A binder for this site on bacterial 2-hydroxymuconate tautomerase had to cover a largely helical surface on which nonpolar side chains lie among serines, lysines and carboxylates. Burying nonpolar surface is generally favorable, but polar groups stripped of water need new partners.

Target sequence: MPVVQFHLADDKYSVEQCEELMVKASKLYSSVLGSPMERVRVFIQFHKPWAMATAGKPVSRGGAVAPYFCFIVLEGRSLDQRQALIEGFTDLIASVLGEEKQLVRGACWPVPPEDWGIGGKPASELRKDEISQRQQQVGRTP

Starting minibinder, 85 residues: SPARLRDPRVAEALKRALERLAEKGKIPPGEARFAAKKVDRGEFRADSIMGENLREVMEDLRDKGEADEDLELVLRWFEEAEAAN

This is the structural model for those sequences.
Amino acid sequence: MPVVQFHLADDKYSVEQCEELMVKASKLYSSVLGSPMERVRVFIQFHKPWAMATAGKPVSRGGAVAPYFCFIVLEGRSLDQRQALIEGFTDLIASVLGEEKQLVRGACWPVPPEDWGIGGKPASELRKDEISQRQQQVGRTP
Amino acid sequence: SPARLRDPRVAEALKRALERLAEKGKIPPGEARFAAKKVDRGEFRADSIMGENLREVMEDLRDKGEADEDLELVLRWFEEAEAAN
């Protein structure tokens, strides 16, 4: 269920940096959501310089390389959890990849449990106890 | 439950340890703040995925000779909580 995608420049980082990012991102994700590690997915999408642009300028023409990430959570995750993940993935990109935090962007995509497929079945059907408990924990902001 | 953190001395030591872990780059600062909130709410558990992950980070530091008094107290609590199960 927890799935995060990192969009990074091709040929800029070592294999070791990429592996460290994926491992630390997995631990952060499982820790914040309380999700078992076997449910966590991390992907890196590498982009050629002619396939990335920042501020209207392709990297192949001198545009800045600016990492981006997006991740899903099932609806019902608290604001605290979602913000901890946004901040944490940004921190990891900065610390592991040596990038400036100010250039990093990332988005949380809440997904309804009925729209998240696990082996072809929606999460709402496979995890009724977890979904029911999560709905009870969805609070109002003060 | 023996896995739930109730001892105020351990709770304060854990919050200080979390802050130092974040300062040293061992965990993201946002994760440290999130964990500290769970401690303040009486929701931190030794047997949670968060608890187990943090214990691993702290044990690694102790193995490298970098444990301070707070980290030792917290690790002792983890060991006691595990033994009570």
């Amino acid at each position: 269920m927890p799935v995060v995608q990192f969009h990074l420049a091709d040929d800029k980082y070592s294999v070791e940096q990429c592996e460290e990012l994926m491992v630390k991102a997995s631990k952060l994700y499982s820790s914040v959501l309380g999700s078992p590690m076997e449910r966590v997915r991390v992907f890196i999408q590498f982009h050629k310089p002619w396939a990335m642009a920042t501020a209207g300028k392709p990297v192949s023409r001198g545009g800045a390389v600016a990492p981006y990430f997006c991740f899903i959570v099932l609806e019902g995750r608290s604001l605290d959890q979602r913000q901890a993940l946004i901040e944490g993935f940004t921190d990891l990109i900065a610390s592991v990849l040596g990038e400036e935090k100010q250039l990093v962007r990332g988005a949380c995509w809440p997904v309804p449990p009925e729209d998240w497929g696990i082996g072809g079945k929606p999460a709402s059907e496979l995890r009724k106890d977890e979904i029911s408990q999560r709905q009870q924990q969805v609070g109002r902001t003060p | 439950s023996p896995a739930r953190l109730r001892d105020p001395r351990v709770a304060e030591a854990l919050k200080r340890a979390l802050e130092r872990l974040a300062e040293k780059g061992k965990i993201p600062p946002g994760e440290a703040r999130f964990a500290a909130k769970k401690v303040d709410r009486g929701e931190f558990r030794a047997d949670s995925i968060m608890g187990e992950n943090l214990r691993e980070v702290m044990e690694d530091l102790r193995d490298k000779g970098e444990a301070d008094e707070d980290l030792e107290l917290v690790l002792r609590w983890f060991e006691e909580a595990e033994a009570a199960n």

Residues below belong to the binder unless assigned to the target. Initially, helix 2 and the preceding loop lay against target L28, S31, V32 and the stretch from D80 to L92, while helix 3 met target S30, S31 and the G34–P36 loop. Each variant was made from the current lead and compared with it. All structures and effects were computed, and none was measured by experiment.

## Variant 1: F34H/R41Q

The F34H/R41Q variant was less likely to bind, by the model. In helix 2, F34 had rested against target V32, D80, Q81 and A84, and R41 had paired with target D80. No reliable placement emerged for the variant, so the more polar ring, the lost charge or both could have been responsible.

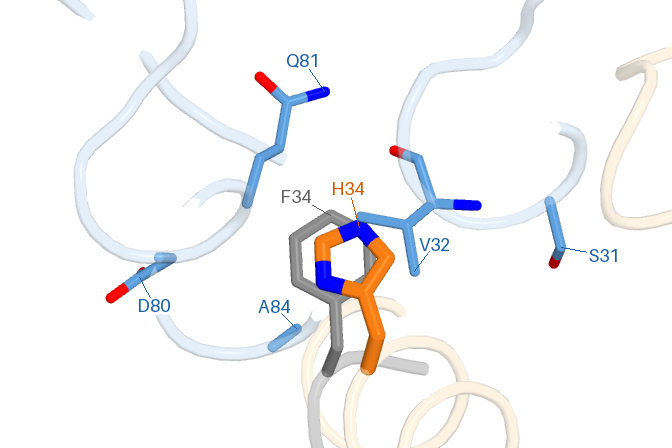
F34H near target V32, D80, Q81 and A84, with the old side chain gray, the new one orange and target residues blue. In every panel, a dashed line is a polar contact in that particular model; the text follows the consensus of the predictions, so the two can differ.

## Variant 2: E56D

E56D left predicted affinity about the same, and the starting design was retained. Neither glutamate nor the shorter aspartate held a steady target contact from this helix 3 position, consistent with the neutral result.

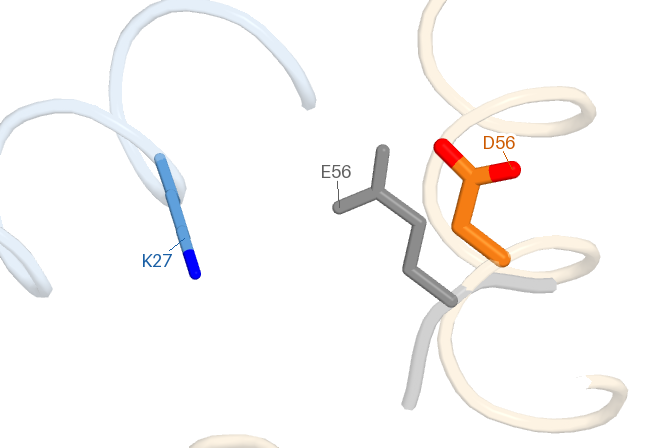
E56D beside target K27.

## Variant 3: G30A

G30A was expected to enhance affinity greatly and became the current lead. Glycine in helix 2 had only grazed target E87 and D91, whereas alanine nestled against the former and made a backbone hydrogen bond to the latter. P28 also gained contact with target L28. The methyl group probably filled a small gap while steadying the helix.

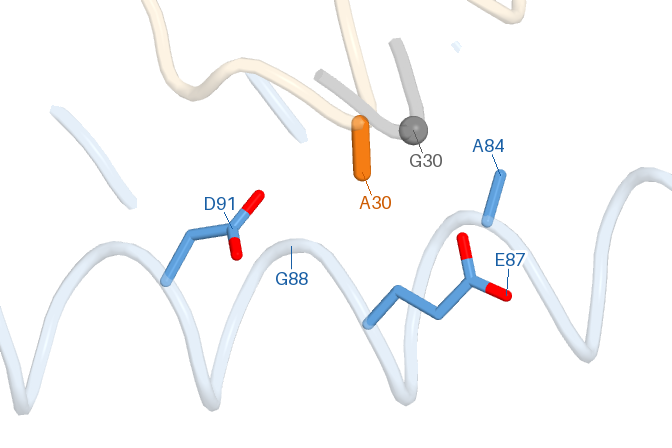
G30A among target A84, E87, G88 and D91.

## Variant 4: R33L/I49L

With R33L/I49L, the model made binding far less likely. Leucine at 33 in helix 2 gave up the salt bridge to target E87. In helix 3, leucine at 49 still touched target G34, S35 and P36 but no longer S30. Neither loss could be singled out as the cause.

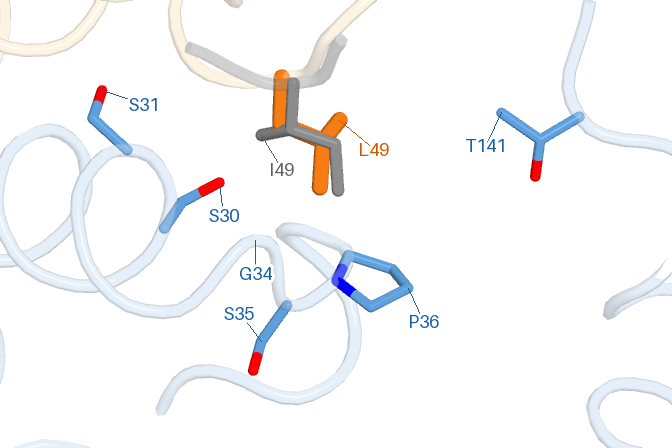
I49L beside target S30, G34, S35 and P36.

## Variant 5: P28D/D47P

The loop swaps P28D/D47P were expected to reduce affinity sharply. P28 had lain against target L28, D91 and L92; aspartate exchanged the L92 contact for target G88 and brought its negative charge close to target D91. P29 and E31 also lost contacts. Repulsion was a plausible cause, although position 47, with no steady contact before or after, might have altered the backbone.

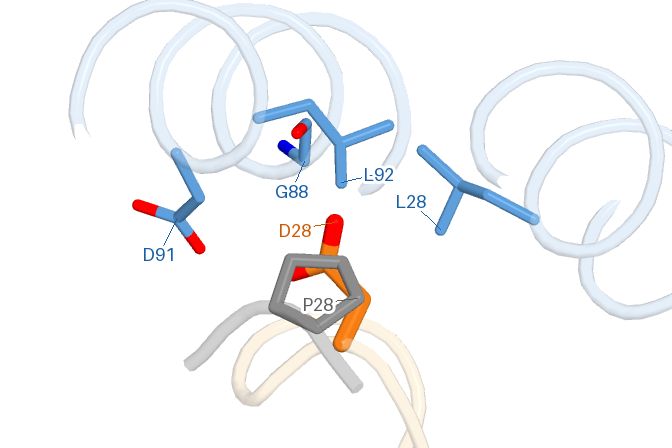
P28D among target L28, G88, D91 and L92.

## Variant 6: M50H

By the model, M50H was about as likely to bind as the current lead, which stayed in place. Both side chains reached target S31 from helix 3, suggesting some tolerance here. Elsewhere, a salt bridge gained between K37 and target D80 may have offset the contacts that I49 and N53 lost with target S30.

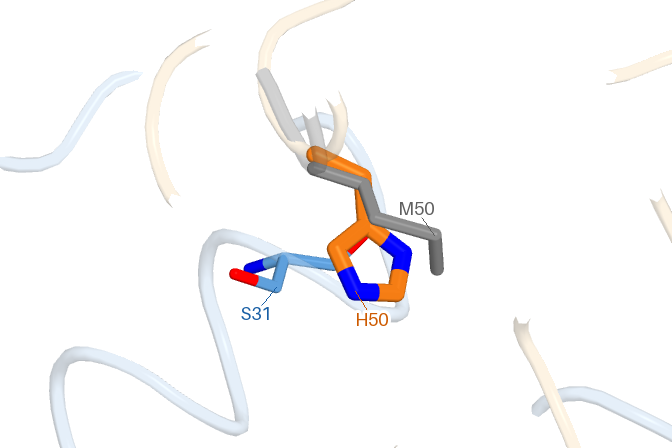
M50H beside target S31.

## Variant 7: E56R

Reversing a helix 3 charge with E56R was expected to reduce affinity. In the current lead, E56 formed a salt bridge with target K27, which a positive arginine could not replace. Contacts of P28 with target L28 and of N53 with target S30 disappeared too, suggesting a wider loosening.

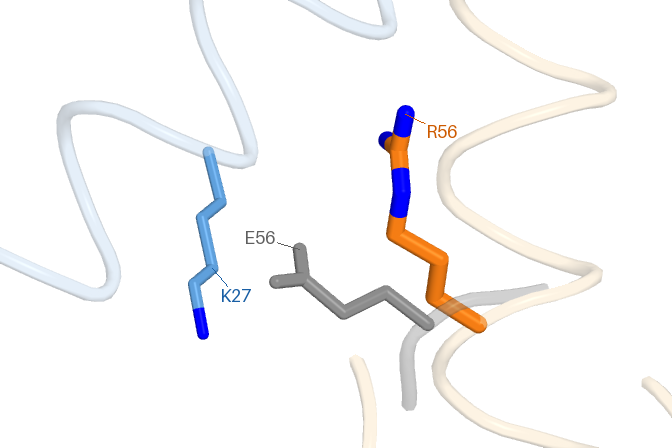
E56R beside target K27.

## Variant 8: F34T/N53T

F34T/N53T made binding much less likely in the model, and no dependable complex was obtained. F34 had covered the patch around target V32 and A84, while N53 in helix 3 had hydrogen-bonded to target S30 and S31. Short, branched threonine may have lacked the reach for either role.

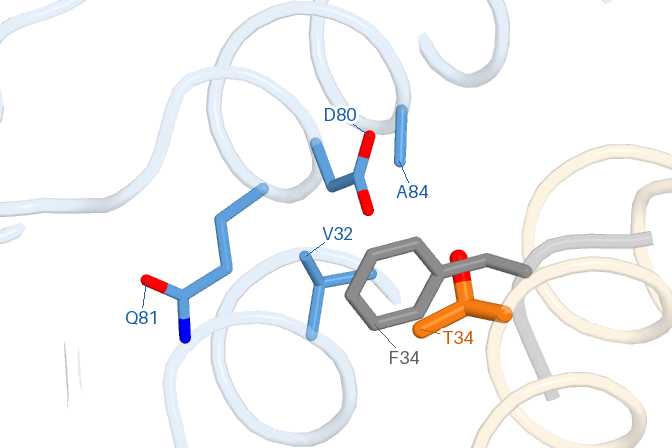
F34T near target V32, D80, Q81 and A84.

## Variant 9: G25W/N53T

For G25W/N53T, a large reduction in affinity was expected. The loop backbone at G25 had hydrogen-bonded to target K24, and N53 to target S30 and S31, but the variant could not be placed with confidence. The recurrence of N53T cast suspicion on threonine without excluding an effect of the bulky tryptophan.

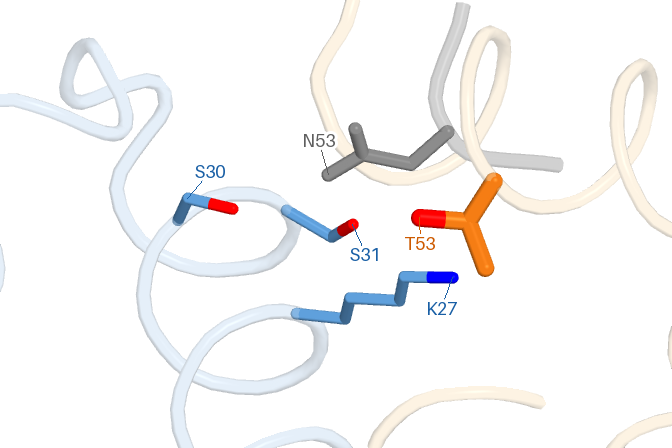
N53T laid onto the earlier design's pose, near target K27, S30 and S31.

## Variant 10: G25E/R33N

G25E/R33N had little effect on expected affinity and was not carried forward. E25 kept the backbone bond to target K24 and added contact with target S95, while N33 lost the salt bridge to target E87. Either that bridge contributed little or the new contact compensated for it.

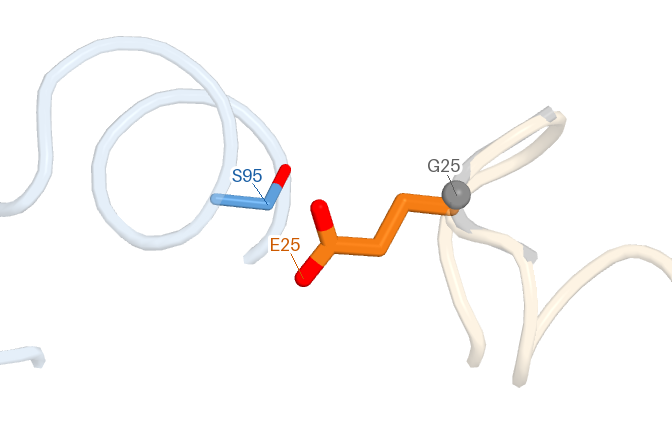
G25E beside target S95.

## Variant 11: G25M/K26R

The adjacent loop swaps G25M/K26R left the design far less likely to bind, by the model. The backbone bond to target K24 moved from position 25 to 26, which had previously only brushed it, and the arginine's positive charge sat near that lysine. I49 gained target S31 but lost target G34 and S35. Repulsion and a shifted fit may both have contributed.

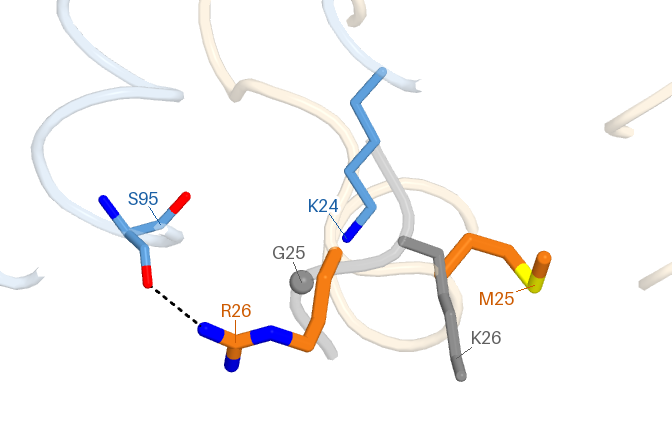
G25M/K26R near target K24 and S95.

## Variant 12: P28Y/E56Y

Introducing tyrosines through P28Y/E56Y was expected to reduce affinity substantially. The swaps removed a compact proline from against target L28, D91 and L92, along with the charge partner of target K27. Crowding and lost attraction were plausible, but the resulting geometry was too uncertain to confirm either.

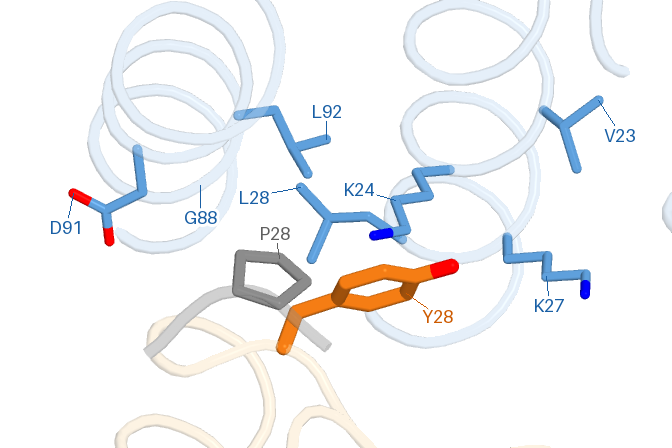
P28Y near target K24, L28, D91 and L92.

## Variant 13: E31R/I49M

The model judged E31R/I49M much less likely to bind. E31 in helix 2 had touched target L28, and I49 had met target S30 and the G34–P36 loop. Without a trustworthy structure, the contacts could not explain how the charge reversal or the flexible methionine contributed.

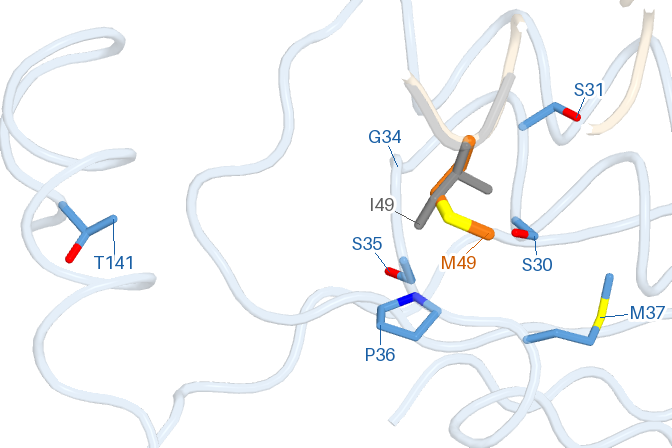
I49M near target S30, G34, S35, P36 and M37.

## Variant 14: I49P

I49P was expected to enhance affinity and joined G30A in the current lead. Proline retained target G34 and S35 while giving up target S30 and P36. Meanwhile, N53 settled against target K27 and hydrogen-bonded to its backbone. Proline often suits the first turn of a helix, and its rigidity may have positioned helix 3 more favorably.

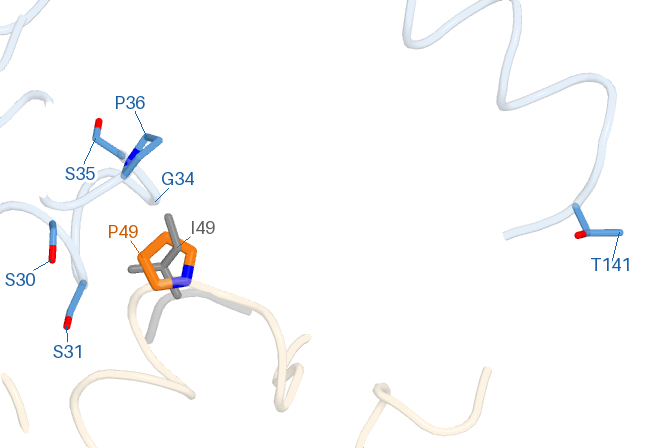
I49P beside target S30, G34, S35 and P36.

## Variant 15: A30G

The reversion A30G made binding far less likely, according to the model. Glycine kept the backbone bond to target D91 but lost contact with target E87, and P28 parted from target L28. This suggested that alanine's value lay in its methyl group, since the hydrogen bond alone did not suffice.

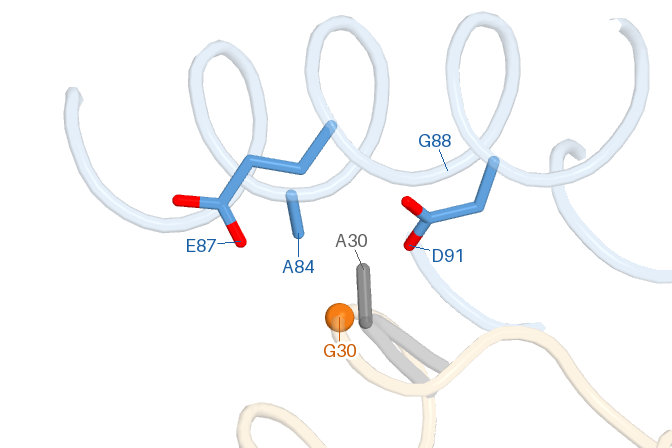
A30G among target A84, E87, G88 and D91.

## Variant 16: G25N/E31L

G25N/E31L was more likely to bind, by the model, and both swaps entered the current lead. N25 preserved the backbone bond to target K24, and L31 touched target L28 as glutamate had, so the contacts alone did not explain the gain. Leucine may have been a better nonpolar partner, but neither swap was tested alone.

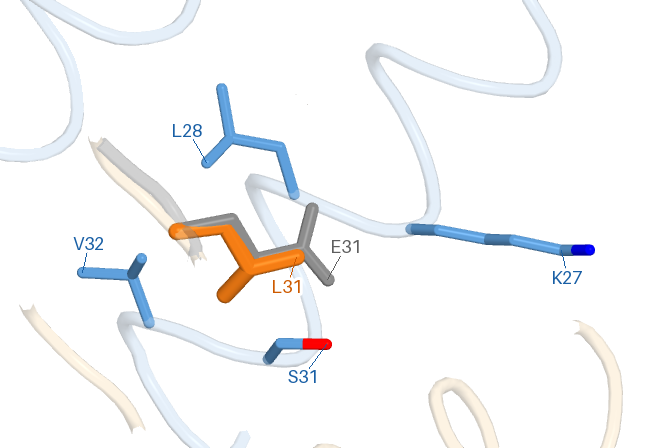
E31L among target K27, L28, S31 and V32.

## Variant 17: F34Q

F34Q was expected to reduce affinity steeply. Glutamine hydrogen-bonded to target D80 and still touched target A84, but lost the ring's contacts with target V32 and Q81. N25, L31 and P49 each lost a contact as well. The gains, including a salt bridge from K37 to target D80, apparently could not replace a broad nonpolar ring.

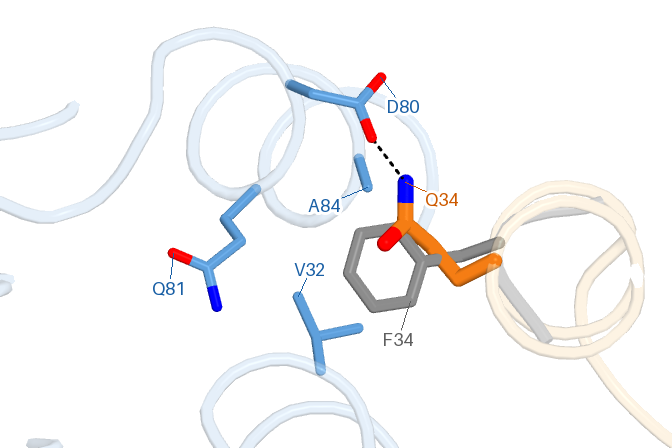
F34Q near target V32, D80, Q81 and A84.

## Variant 18: A30L

Enlarging a helix 2 side chain with A30L made binding much less likely in the model, which found no convincing arrangement. Alanine had fitted closely against target E87 and D91, so leucine probably exceeded the available space.

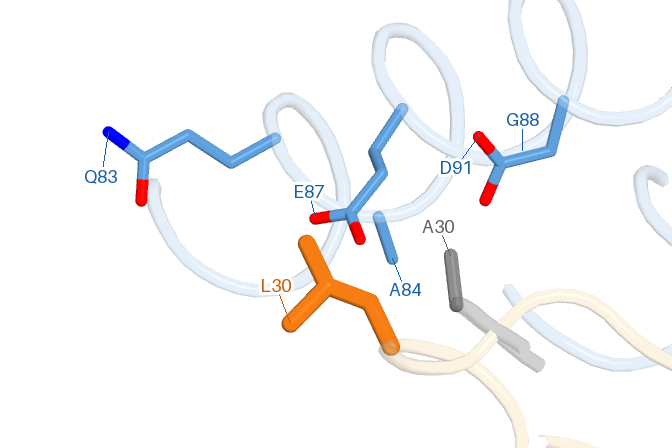
A30L near target A84, E87, G88 and D91.

## Variant 19: L31F/F34D

L31F/F34D was expected to reduce affinity greatly, and its placement remained uncertain. A larger ring replaced the leucine touching target L28, while a carboxylate replaced the ring beside target V32 and D80. Lost packing and repulsion at position 34 were plausible causes, though crowding at 31 could not be excluded.

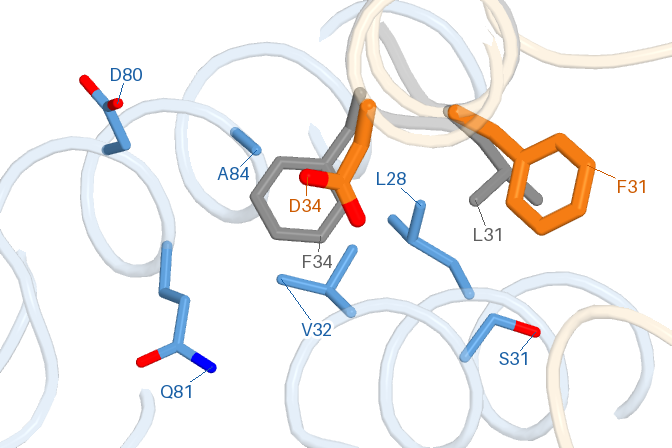
L31F/F34D near target L28, V32, D80 and A84.

## What the predictions favored

The best design overall was variant 16, carrying G25N/G30A/E31L/I49P. It had a confidently predicted interface and was far more likely to bind than the start, by the model.

Final sequence: SPARLRDPRVAEALKRALERLAEKNKIPPALARFAAKKVDRGEFRADSPMGENLREVMEDLRDKGEADEDLELVLRWFEEAEAAN

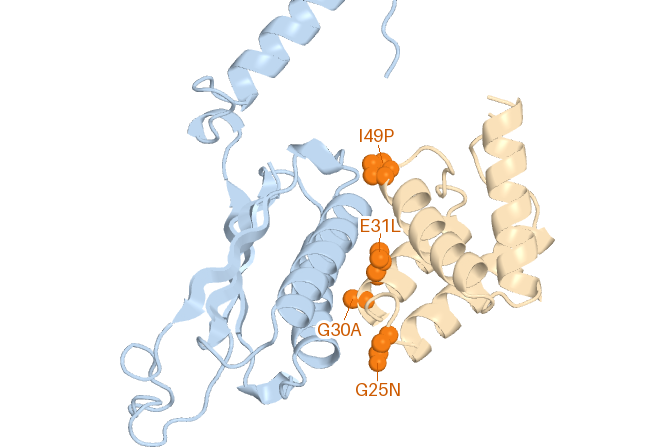
The final complex, with the target pale blue, the binder pale orange and side chains differing from the start as orange spheres.

The clearest preferences lay in helix 2: alanine at 30 against target E87 and D91, and phenylalanine at 34 across target V32, D80, Q81 and A84. In helix 3, the predictions favored proline at 49 beside the target loop and an acidic residue at 56 facing target K27, while position 50 accepted methionine or histidine. Paired swaps gave less direct support to asparagine at 25, compact proline at 28, leucine at 31 and a hydrogen-bonding asparagine at 53.

The predictions disfavored glycine or a bulky side chain at 30, polar replacements at 34, and like charges near target K24, K27 or D91. Overall, they favored closely sized nonpolar side chains at the center of the interface, bordered by complementary polar groups.